Changing a minibinder against a Demequina antitoxin

The starting design is a 78-residue minibinder that lays its first helix, the following loop and a strand against a type II toxin-antitoxin system prevent-host-death family antitoxin from Demequina, possibly one domain of it. All structures and binding effects here come from computation, not experiment.

Target: MTATSDYPSMADARASLAAVLDAAAAGGAVTIGRRGRPASAVVGAEQLRAFLARSVPSRAQVLVEDDGFVLLLEGSPFVSEGETLDDAVTEMILALREYAEDWVDHLHAASNHEQSWGLVNLVRLSDDGQLAGWLTA

Starting design: MKRLPLKFRREGNKFFVETKSPKALYKIAKFFQKIWMRFDVEPSVTPDGELIITIKALDEEALEFLKEVFEELKKIYQ

The predicted pose of the binder on its target:
């Protein structure tokens, strides 16, 4: 039995959906219960994204060879390449988005990928500019 | 003779590819990104600037596949 939810059921939350969204936008984590299921939390999307961006460092390293760039995220399986750094960043963003889609689809069930929740949700909550900033920070 | 930037090493179910070539690292990592259910793939950089990709097979079928892949890579790059 988890703590009492702000909205103990889906029906309660649906009846007050605007209030749920307003409270989340104000910075609250609004909990919604479901019988026989873990509770869920509704939070502001940008607030969650910003927290994840601080909590999940890219650890990006830029490597140069001849006339090209390779971008490597140390400690994670992501590597990209490009003729310019911007090209390598673009490929990395595409790879991250493909991974996030695969994770939601099926990889979250694999034991070697379950810890990627933070990265995946950062990617899903970010636009390309925000991801580029996160990679180059 | 072509300059091959790769050194191969194995410790049980872990395989290591060491290189100073970022492009070689990219090719290897990219191949494994499509089949991550069966492998842990971890690229890294040592303090000396050496690039290492560690590939751990997660079951026996993956291990046998990885052995075959490494033999092919050795033929090409050693």
């Amino acid at each position: 039995m988890t703590a009492t939810s702000d909205y103990p059921s889906m029906a309660d939350a649906r009846a007050s959906l605007a209030a749920v969204l307003d409270a989340a936008a104000a910075g609250g984590a609004v909990t919604i219960g479901r019988r026989g299921r873990p509770a869920s939390a509704v939070v502001g999307a940008e607030q969650l994204r910003a927290f994840l961006a601080r909590s999940v460092p890219s650890r990006a390293q830029v490597l140069v060879e001849d006339d090209g760039f390779v971008l490597l995220l140390e400690g994670s399986p992501f590597v990209s390449e490009g003729e310019t750094l911007d090209d390598a960043v673009t490929e990395m963003i595409l790879a991250l988005r493909e991974y996030a889609e695969d994770w939601v689809d099926h990889l979250h069930a694999a034991s070697n990928h379950e810890q990627s929740w933070g990265l995946v949700n950062l990617v899903r909550l970010s636009d390309d500019g925000q991801l580029a900033g996160w990679l180059t920070a | 003779m072509k300059r091959l930037p790769l050194k191969f090493r194995r410790e049980g179910n872990k395989f290591f590819v060491e290189t100073k070539s970022p492009k070689a690292l990219y090719k290897i990592a990219k191949f494994f990104q499509k089949i991550w259910m069966r492998f842990d793939v971890e690229p890294s950089v040592t303090p000396d600037g050496e690039l290492i990709i560690t590939i751990k097979a997660l079951d026996e079928e993956a291990l046998e596949f990885l052995k075959e892949v490494f033999e092919e890579l050795k033929k090409i790059y050693q």

The binder's helix runs from the target's L63 and E65 across V79 to E91. Its loop reaches the target's Y99, N112 and H113, and its strand lies beside the target's L72 and P77. Each variant changes the binder and is compared with the parent, the best design so far.

What does L25D do, where the helix leucine only grazes the target's L72?

Prediction: Binding is predicted to be greatly impaired, and the model cannot place the binder reliably. A charge probably suits neither this nonpolar surface nor the binder's own packing.

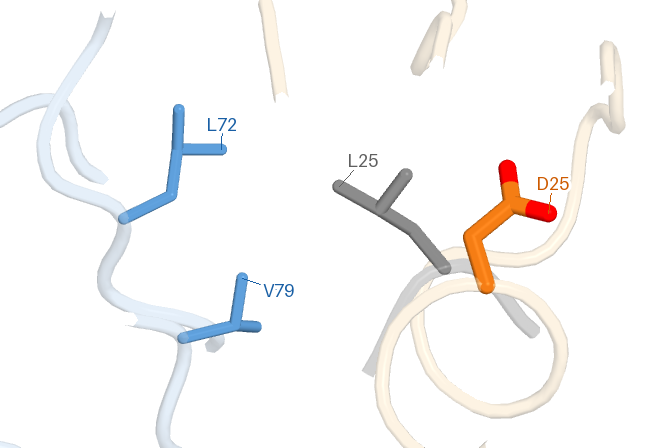
L25D near the target's L72 and V79, with the old side chain gray, the new one orange and target residues blue. Here and below, any dashes link polar atoms that lie close in one sampled model; the text goes by what most predictions agree on, which may be fewer bonds.

What about S21D with S44V? The loop's S21 hydrogen-bonds to the target's E65, while the strand's S44 skims the target's L72 and E74.

Prediction: The model finds this variant less likely to bind and gives no dependable placement. Aspartate may repel the target's E65, but either change could be responsible.

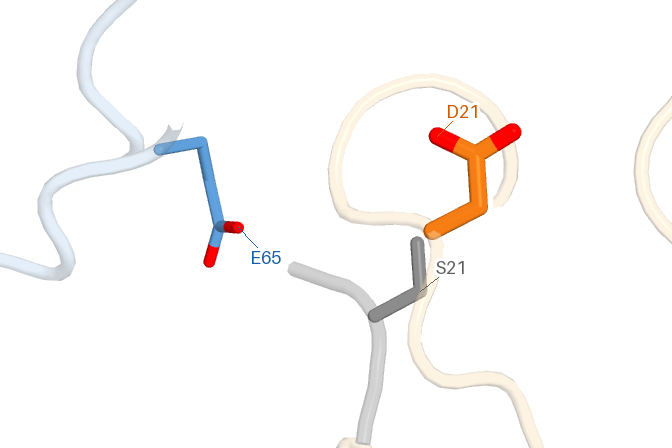
S21D beside the target's E65.

How does W36L fare? This loop tryptophan rests against the target's P77, F78, Y99 and H113, with backbone hydrogen bonds to N112 and H113.

Prediction: W36L is predicted to improve binding and joins the parent. Leucine gives up the target's F78 but keeps the other contacts, and the binder's Q33 gains a hydrogen bond to the target's V79 backbone. A smaller nonpolar side chain may let the helix settle better.

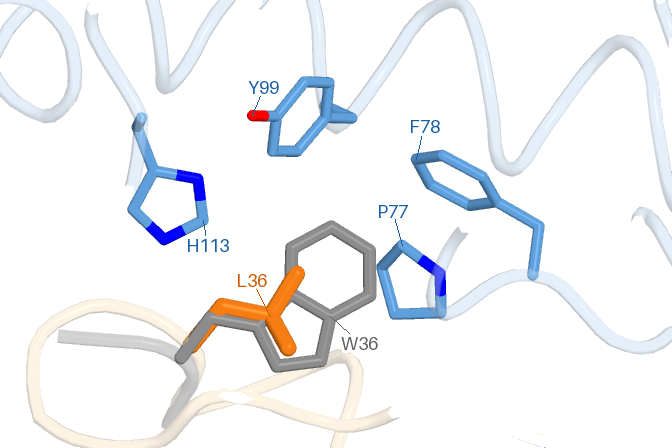
W36L among the target's P77, F78, Y99 and H113.

What follows from K23L, where the helix lysine contacts the target's E65 and forms a salt bridge with its D67?

Prediction: Modelled binding is about level, and the parent stays. Leucine loses the bridge, touches the target's E81 and retains the backbone hydrogen bond to E65, so the charge seems dispensable.

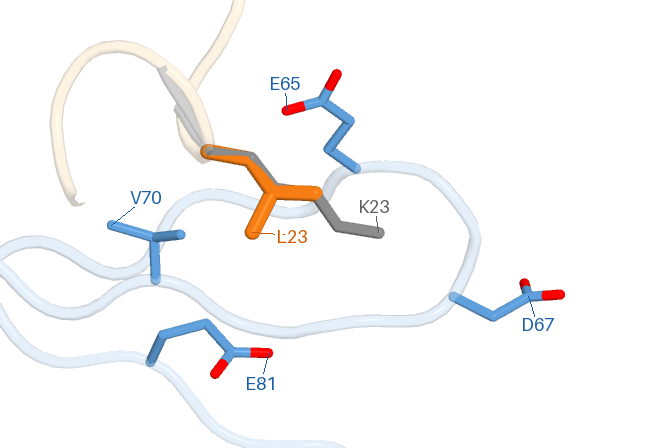
K23L with the target's E65, D67, V70 and E81.

What if A29V and D40E come together? The helix's A29 touches the target's V79, and the strand's D40 hydrogen-bonds to the target's N112.

Prediction: Little difference in binding is expected, and neither is kept. Valine also reaches the target's P77, while glutamate loses the hydrogen bond. Gains and losses may cancel.

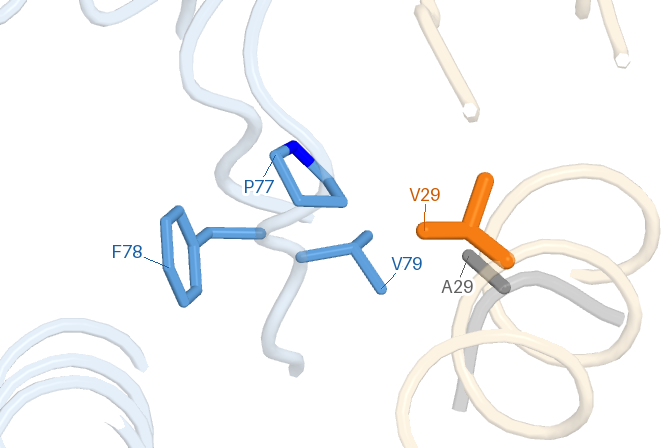
A29V by the target's P77, F78 and V79.

And Y26M with P43K? The helix tyrosine covers the target's V79, S80 and E81 and hydrogen-bonds to E91; the strand proline meets the target's S76, P77 and V79.

Prediction: By the model, this variant is far less likely to bind, with no trustworthy arrangement of the complex. Losing the ring and its hydroxyl could be costly, as could putting a charge on a nonpolar patch; the pair cannot separate them.

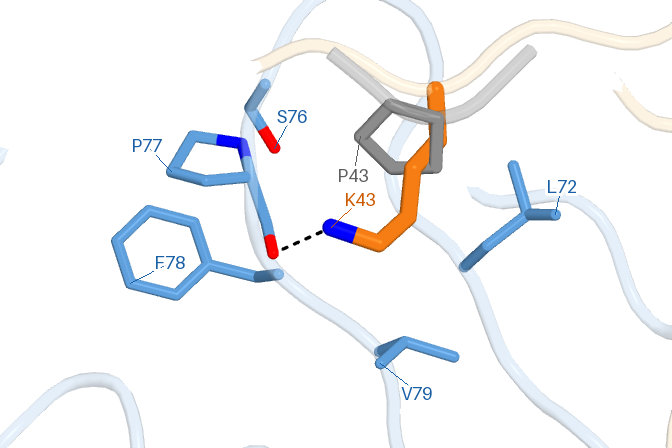
P43K near the target's L72, S76, P77 and V79.

How does S21R compare with the loop serine and its hydrogen bond to the target's E65?

Prediction: Binding is predicted to stay much the same, so serine remains. Arginine forms a salt bridge with the target's E65, perhaps merely trading one exposed polar contact for another.

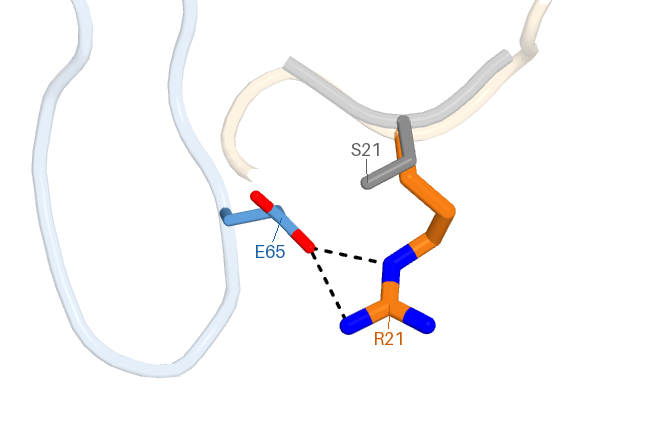
S21R next to the target's E65.

What happens with V41F, where the strand valine leans on the target's P77?

Prediction: The variant is about as likely to bind, by the model, and is set aside. Phenylalanine still meets the target's P77, but the binder's D40 and P43 each lose a contact, suggesting the bulk is merely tolerated.

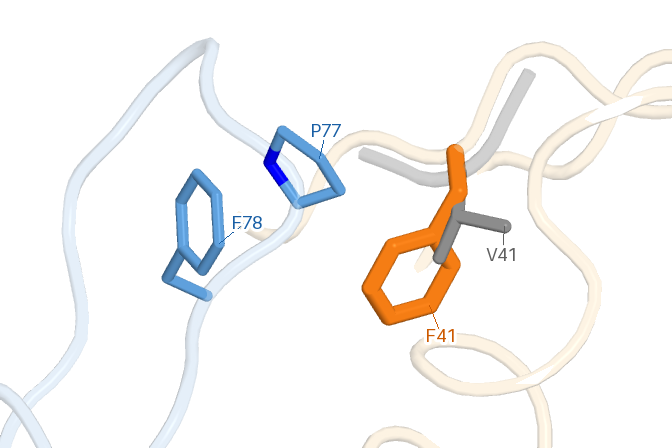
V41F by the target's P77 and F78.

What comes of I35L, at a loop position with no lasting target contact?

Prediction: The model finds this variant more likely to bind, and it becomes the parent. Leucine makes no lasting contact either, but the binder's K34 gains a salt bridge with the target's D102, and the binder's M37 reaches the target's H106. The effect is probably indirect, through the loop's shape.

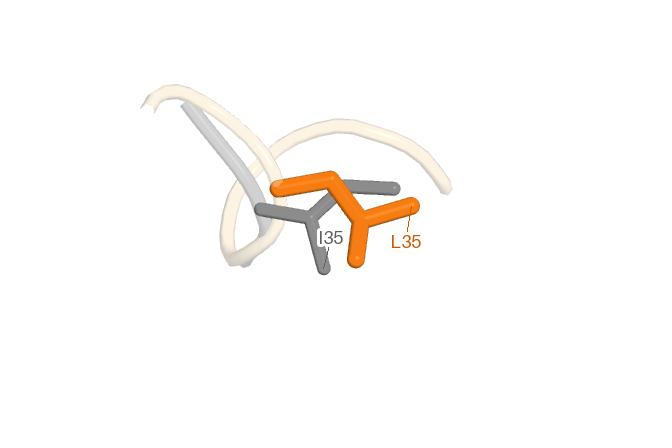
I35L, with no target residue close enough to draw.

What does Y26N do alone? The helix tyrosine now spans the target's V70, V79, S80, E81 and E91, hydrogen-bonding to the last.

Prediction: Y26N is predicted to impair binding. Asparagine keeps that hydrogen bond but otherwise touches only the target's E81, and the binder's S21 and K23 lose their hydrogen bonds to the target's E65. The ring's broad coverage appears to matter beyond its polar tip.

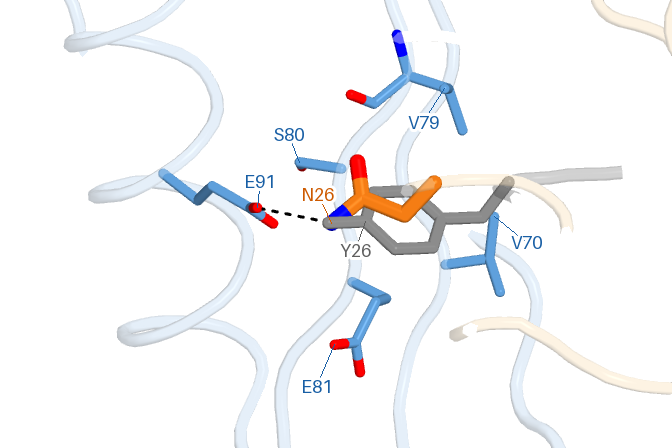
Y26N with the target's V70, V79, S80, E81 and E91.

What about P22A, where proline starts the helix against the target's L63, E65 and V70?

Prediction: No real shift in binding is predicted, and proline stays. Alanine holds the same neighbours, and its free backbone amide can hydrogen-bond to the target's E65. Either small residue seems to fit.

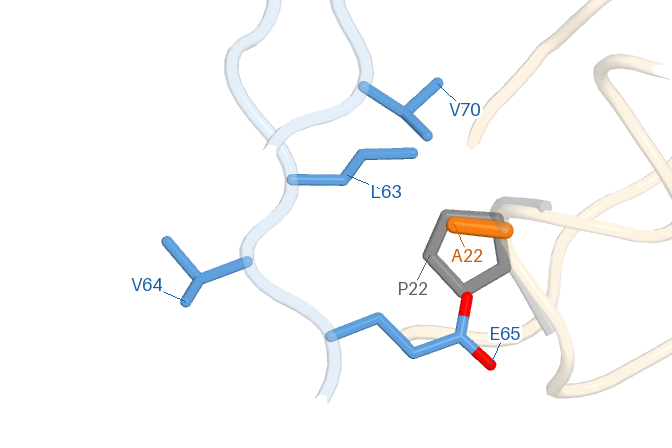
P22A against the target's L63, E65 and V70.

How does L36H fare, replacing the loop leucine that contacts the target's P77, Y99 and H113?

Prediction: This variant is less likely to bind, by the model. Histidine keeps the backbone hydrogen bonds but trades the target's P77 and Y99 for L107, and the binder's K34 and M37 lose their recently gained contacts. The site seems to prefer a less polar side chain.

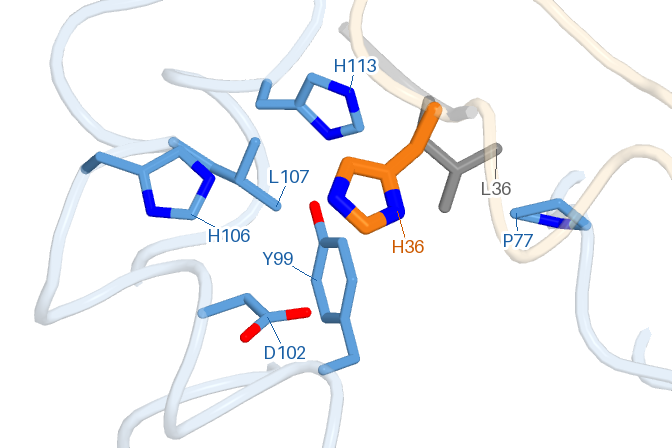
L36H among the target's P77, Y99, L107 and H113.

What follows from P43L with V45I? On the strand, P43 touches the target's P77 and V79, and V45 just brushes the target's L72 and E74.

Prediction: Together they are predicted to improve binding, and both enter the parent. Leucine contacts the target's L72 and P77 and forms backbone hydrogen bonds with G75 and S76. Isoleucine meets the target's Q61 and L72, its backbone bonding to E74. Removing proline frees an amide and the larger side chains may fill space, though neither change can be credited alone.

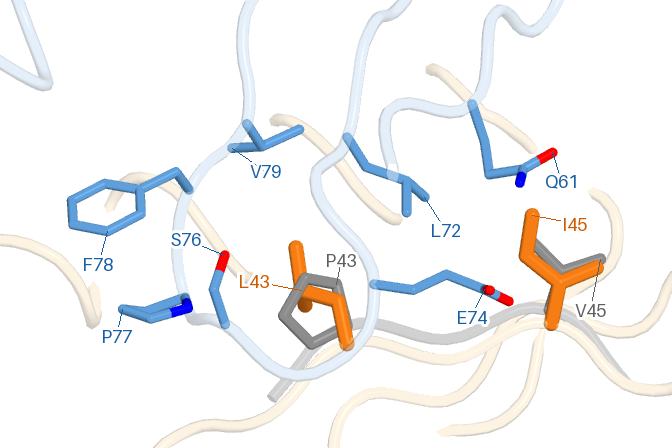
P43L and V45I along the target's Q61, L72, E74, S76 and P77.

And L25F with I52V? The helix's L25 now rests on the target's L72, while I52, on another strand, has no consistent target contact.

Prediction: Computed binding hardly moves, and the parent stands. Phenylalanine adds the target's V79, and valine stays clear of the target. There seems to be room for a ring, without evident benefit.

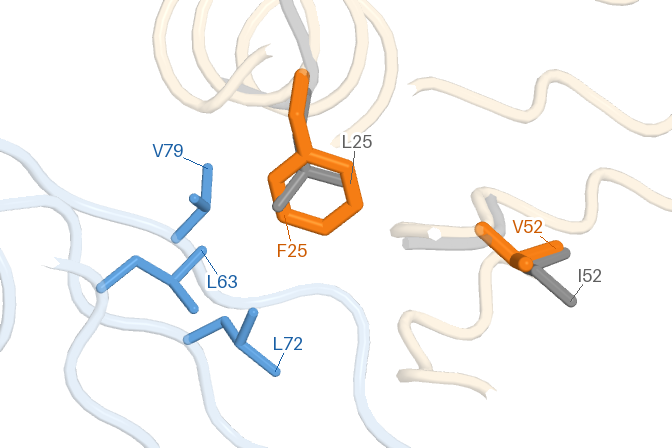
L25F and I52V, with the target's L63, L72 and V79.

What does D48E do in a loop that makes no lasting target contact at this position?

Prediction: Binding is expected to be essentially unchanged, so aspartate stays. Glutamate carries the same charge and likewise finds no partner.

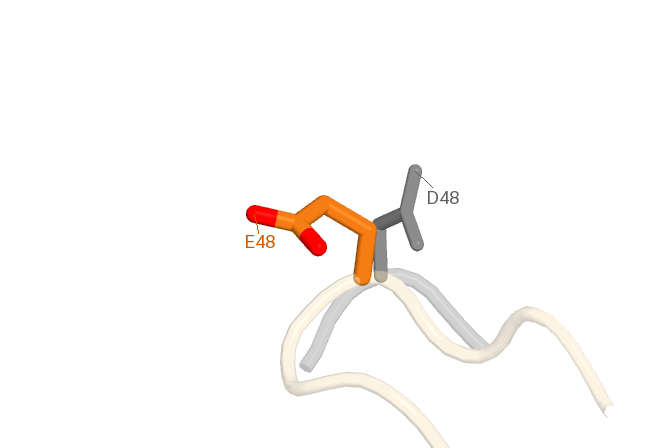
D48E, with no target residue near enough to show.

What if P22A comes with V69L? P22 still meets the target's L63, E65 and V70; V69, in the second helix, has no regular target contact.

Prediction: The model rates binding about equal, and neither is carried forward. Alanine again adds a backbone hydrogen bond to the target's E65, and leucine remains outside the interface.

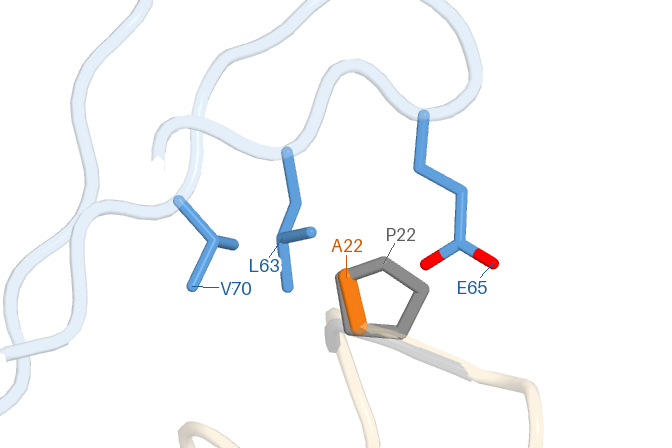
P22A near the target's L63, E65 and V70.

How about L25F with M37D, where L25 touches the target's L72 and the loop methionine lies on the target's H106 and L107?

Prediction: This variant is about as likely to bind, by the model, and is not kept. Phenylalanine again reaches the target's V79 and aspartate hydrogen-bonds to its H106, while the binder's I45 loses its contacts. These shifts may offset one another.

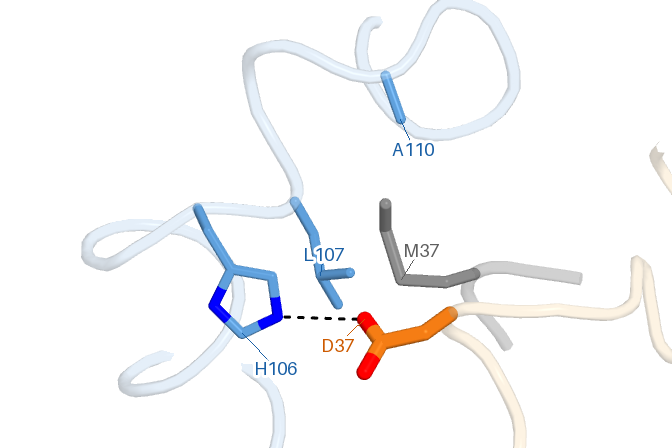
M37D by the target's H106, L107 and A110.

What comes of E42S, where the strand glutamate lies against the target's G75?

Prediction: Predicted binding holds steady, and glutamate remains. Serine only skims the target's G75 and S76, so the longer side chain probably contributes little.

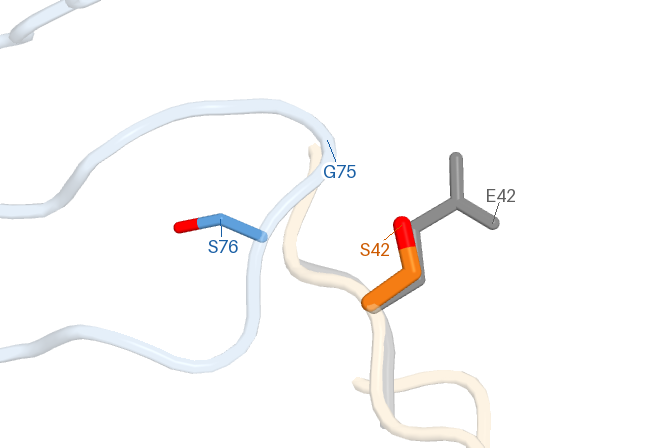
E42S beside the target's G75 and S76.

What about S21G with Q33E? The loop's S21 now scarcely meets the target's E65; the helix's Q33 contacts the target's P77 and F78 and hydrogen-bonds to its V79 backbone.

Prediction: The model sees little difference in binding, and the parent is retained. Glycine stays marginal, and glutamate loses the hydrogen bond and most contact. The binder's K30 bonds to that backbone instead, which may compensate.

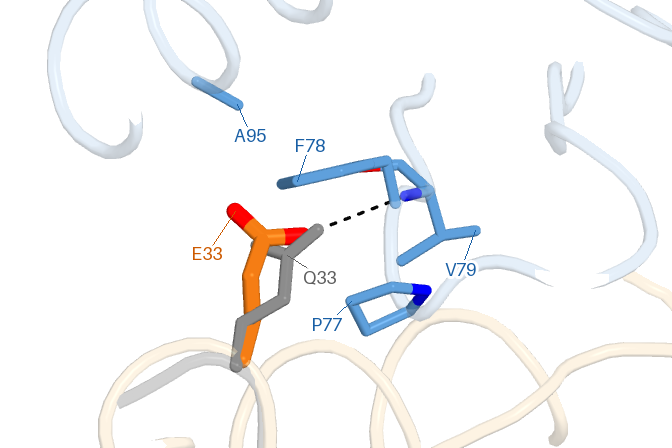
Q33E near the target's P77, F78, V79 and A95.

The best design overall carries I35L, W36L, P43L and V45I. By the model it is far more likely to bind than the start, and its interface is predicted with confidence.

Final design: MKRLPLKFRREGNKFFVETKSPKALYKIAKFFQKLLMRFDVELSITPDGELIITIKALDEEALEFLKEVFEELKKIYQ

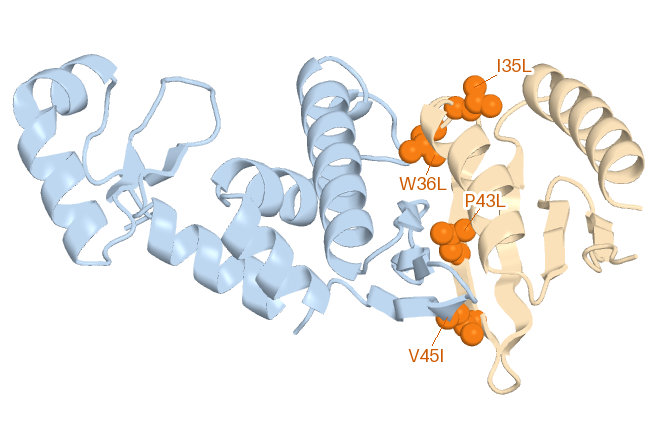
The final complex, target pale blue and binder pale orange, with side chains that differ from the start as orange spheres.

What does this target want from a binder? The predictions favor nonpolar cover for the target's L72, P77 and V79, edged with hydrogen bonds. On the binder's helix, that means a broad tyrosine at 26 reaching the target's E91, leucine or phenylalanine at 25, and proline or alanine at 22. In the loop, they favor leucine at 36 over tryptophan or histidine, with backbone bonds to the target's N112 and H113, and leucine at 35, apparently as indirect support. On the strand, they favor L43 and I45 together, bonding through their backbone to the target's E74 to S76 loop.

They weigh against aspartate at 25, asparagine at 26, and the pairs S21D with S44V and Y26M with P43K. Added bulk at 41 or a salt bridge from 21 brings no predicted gain.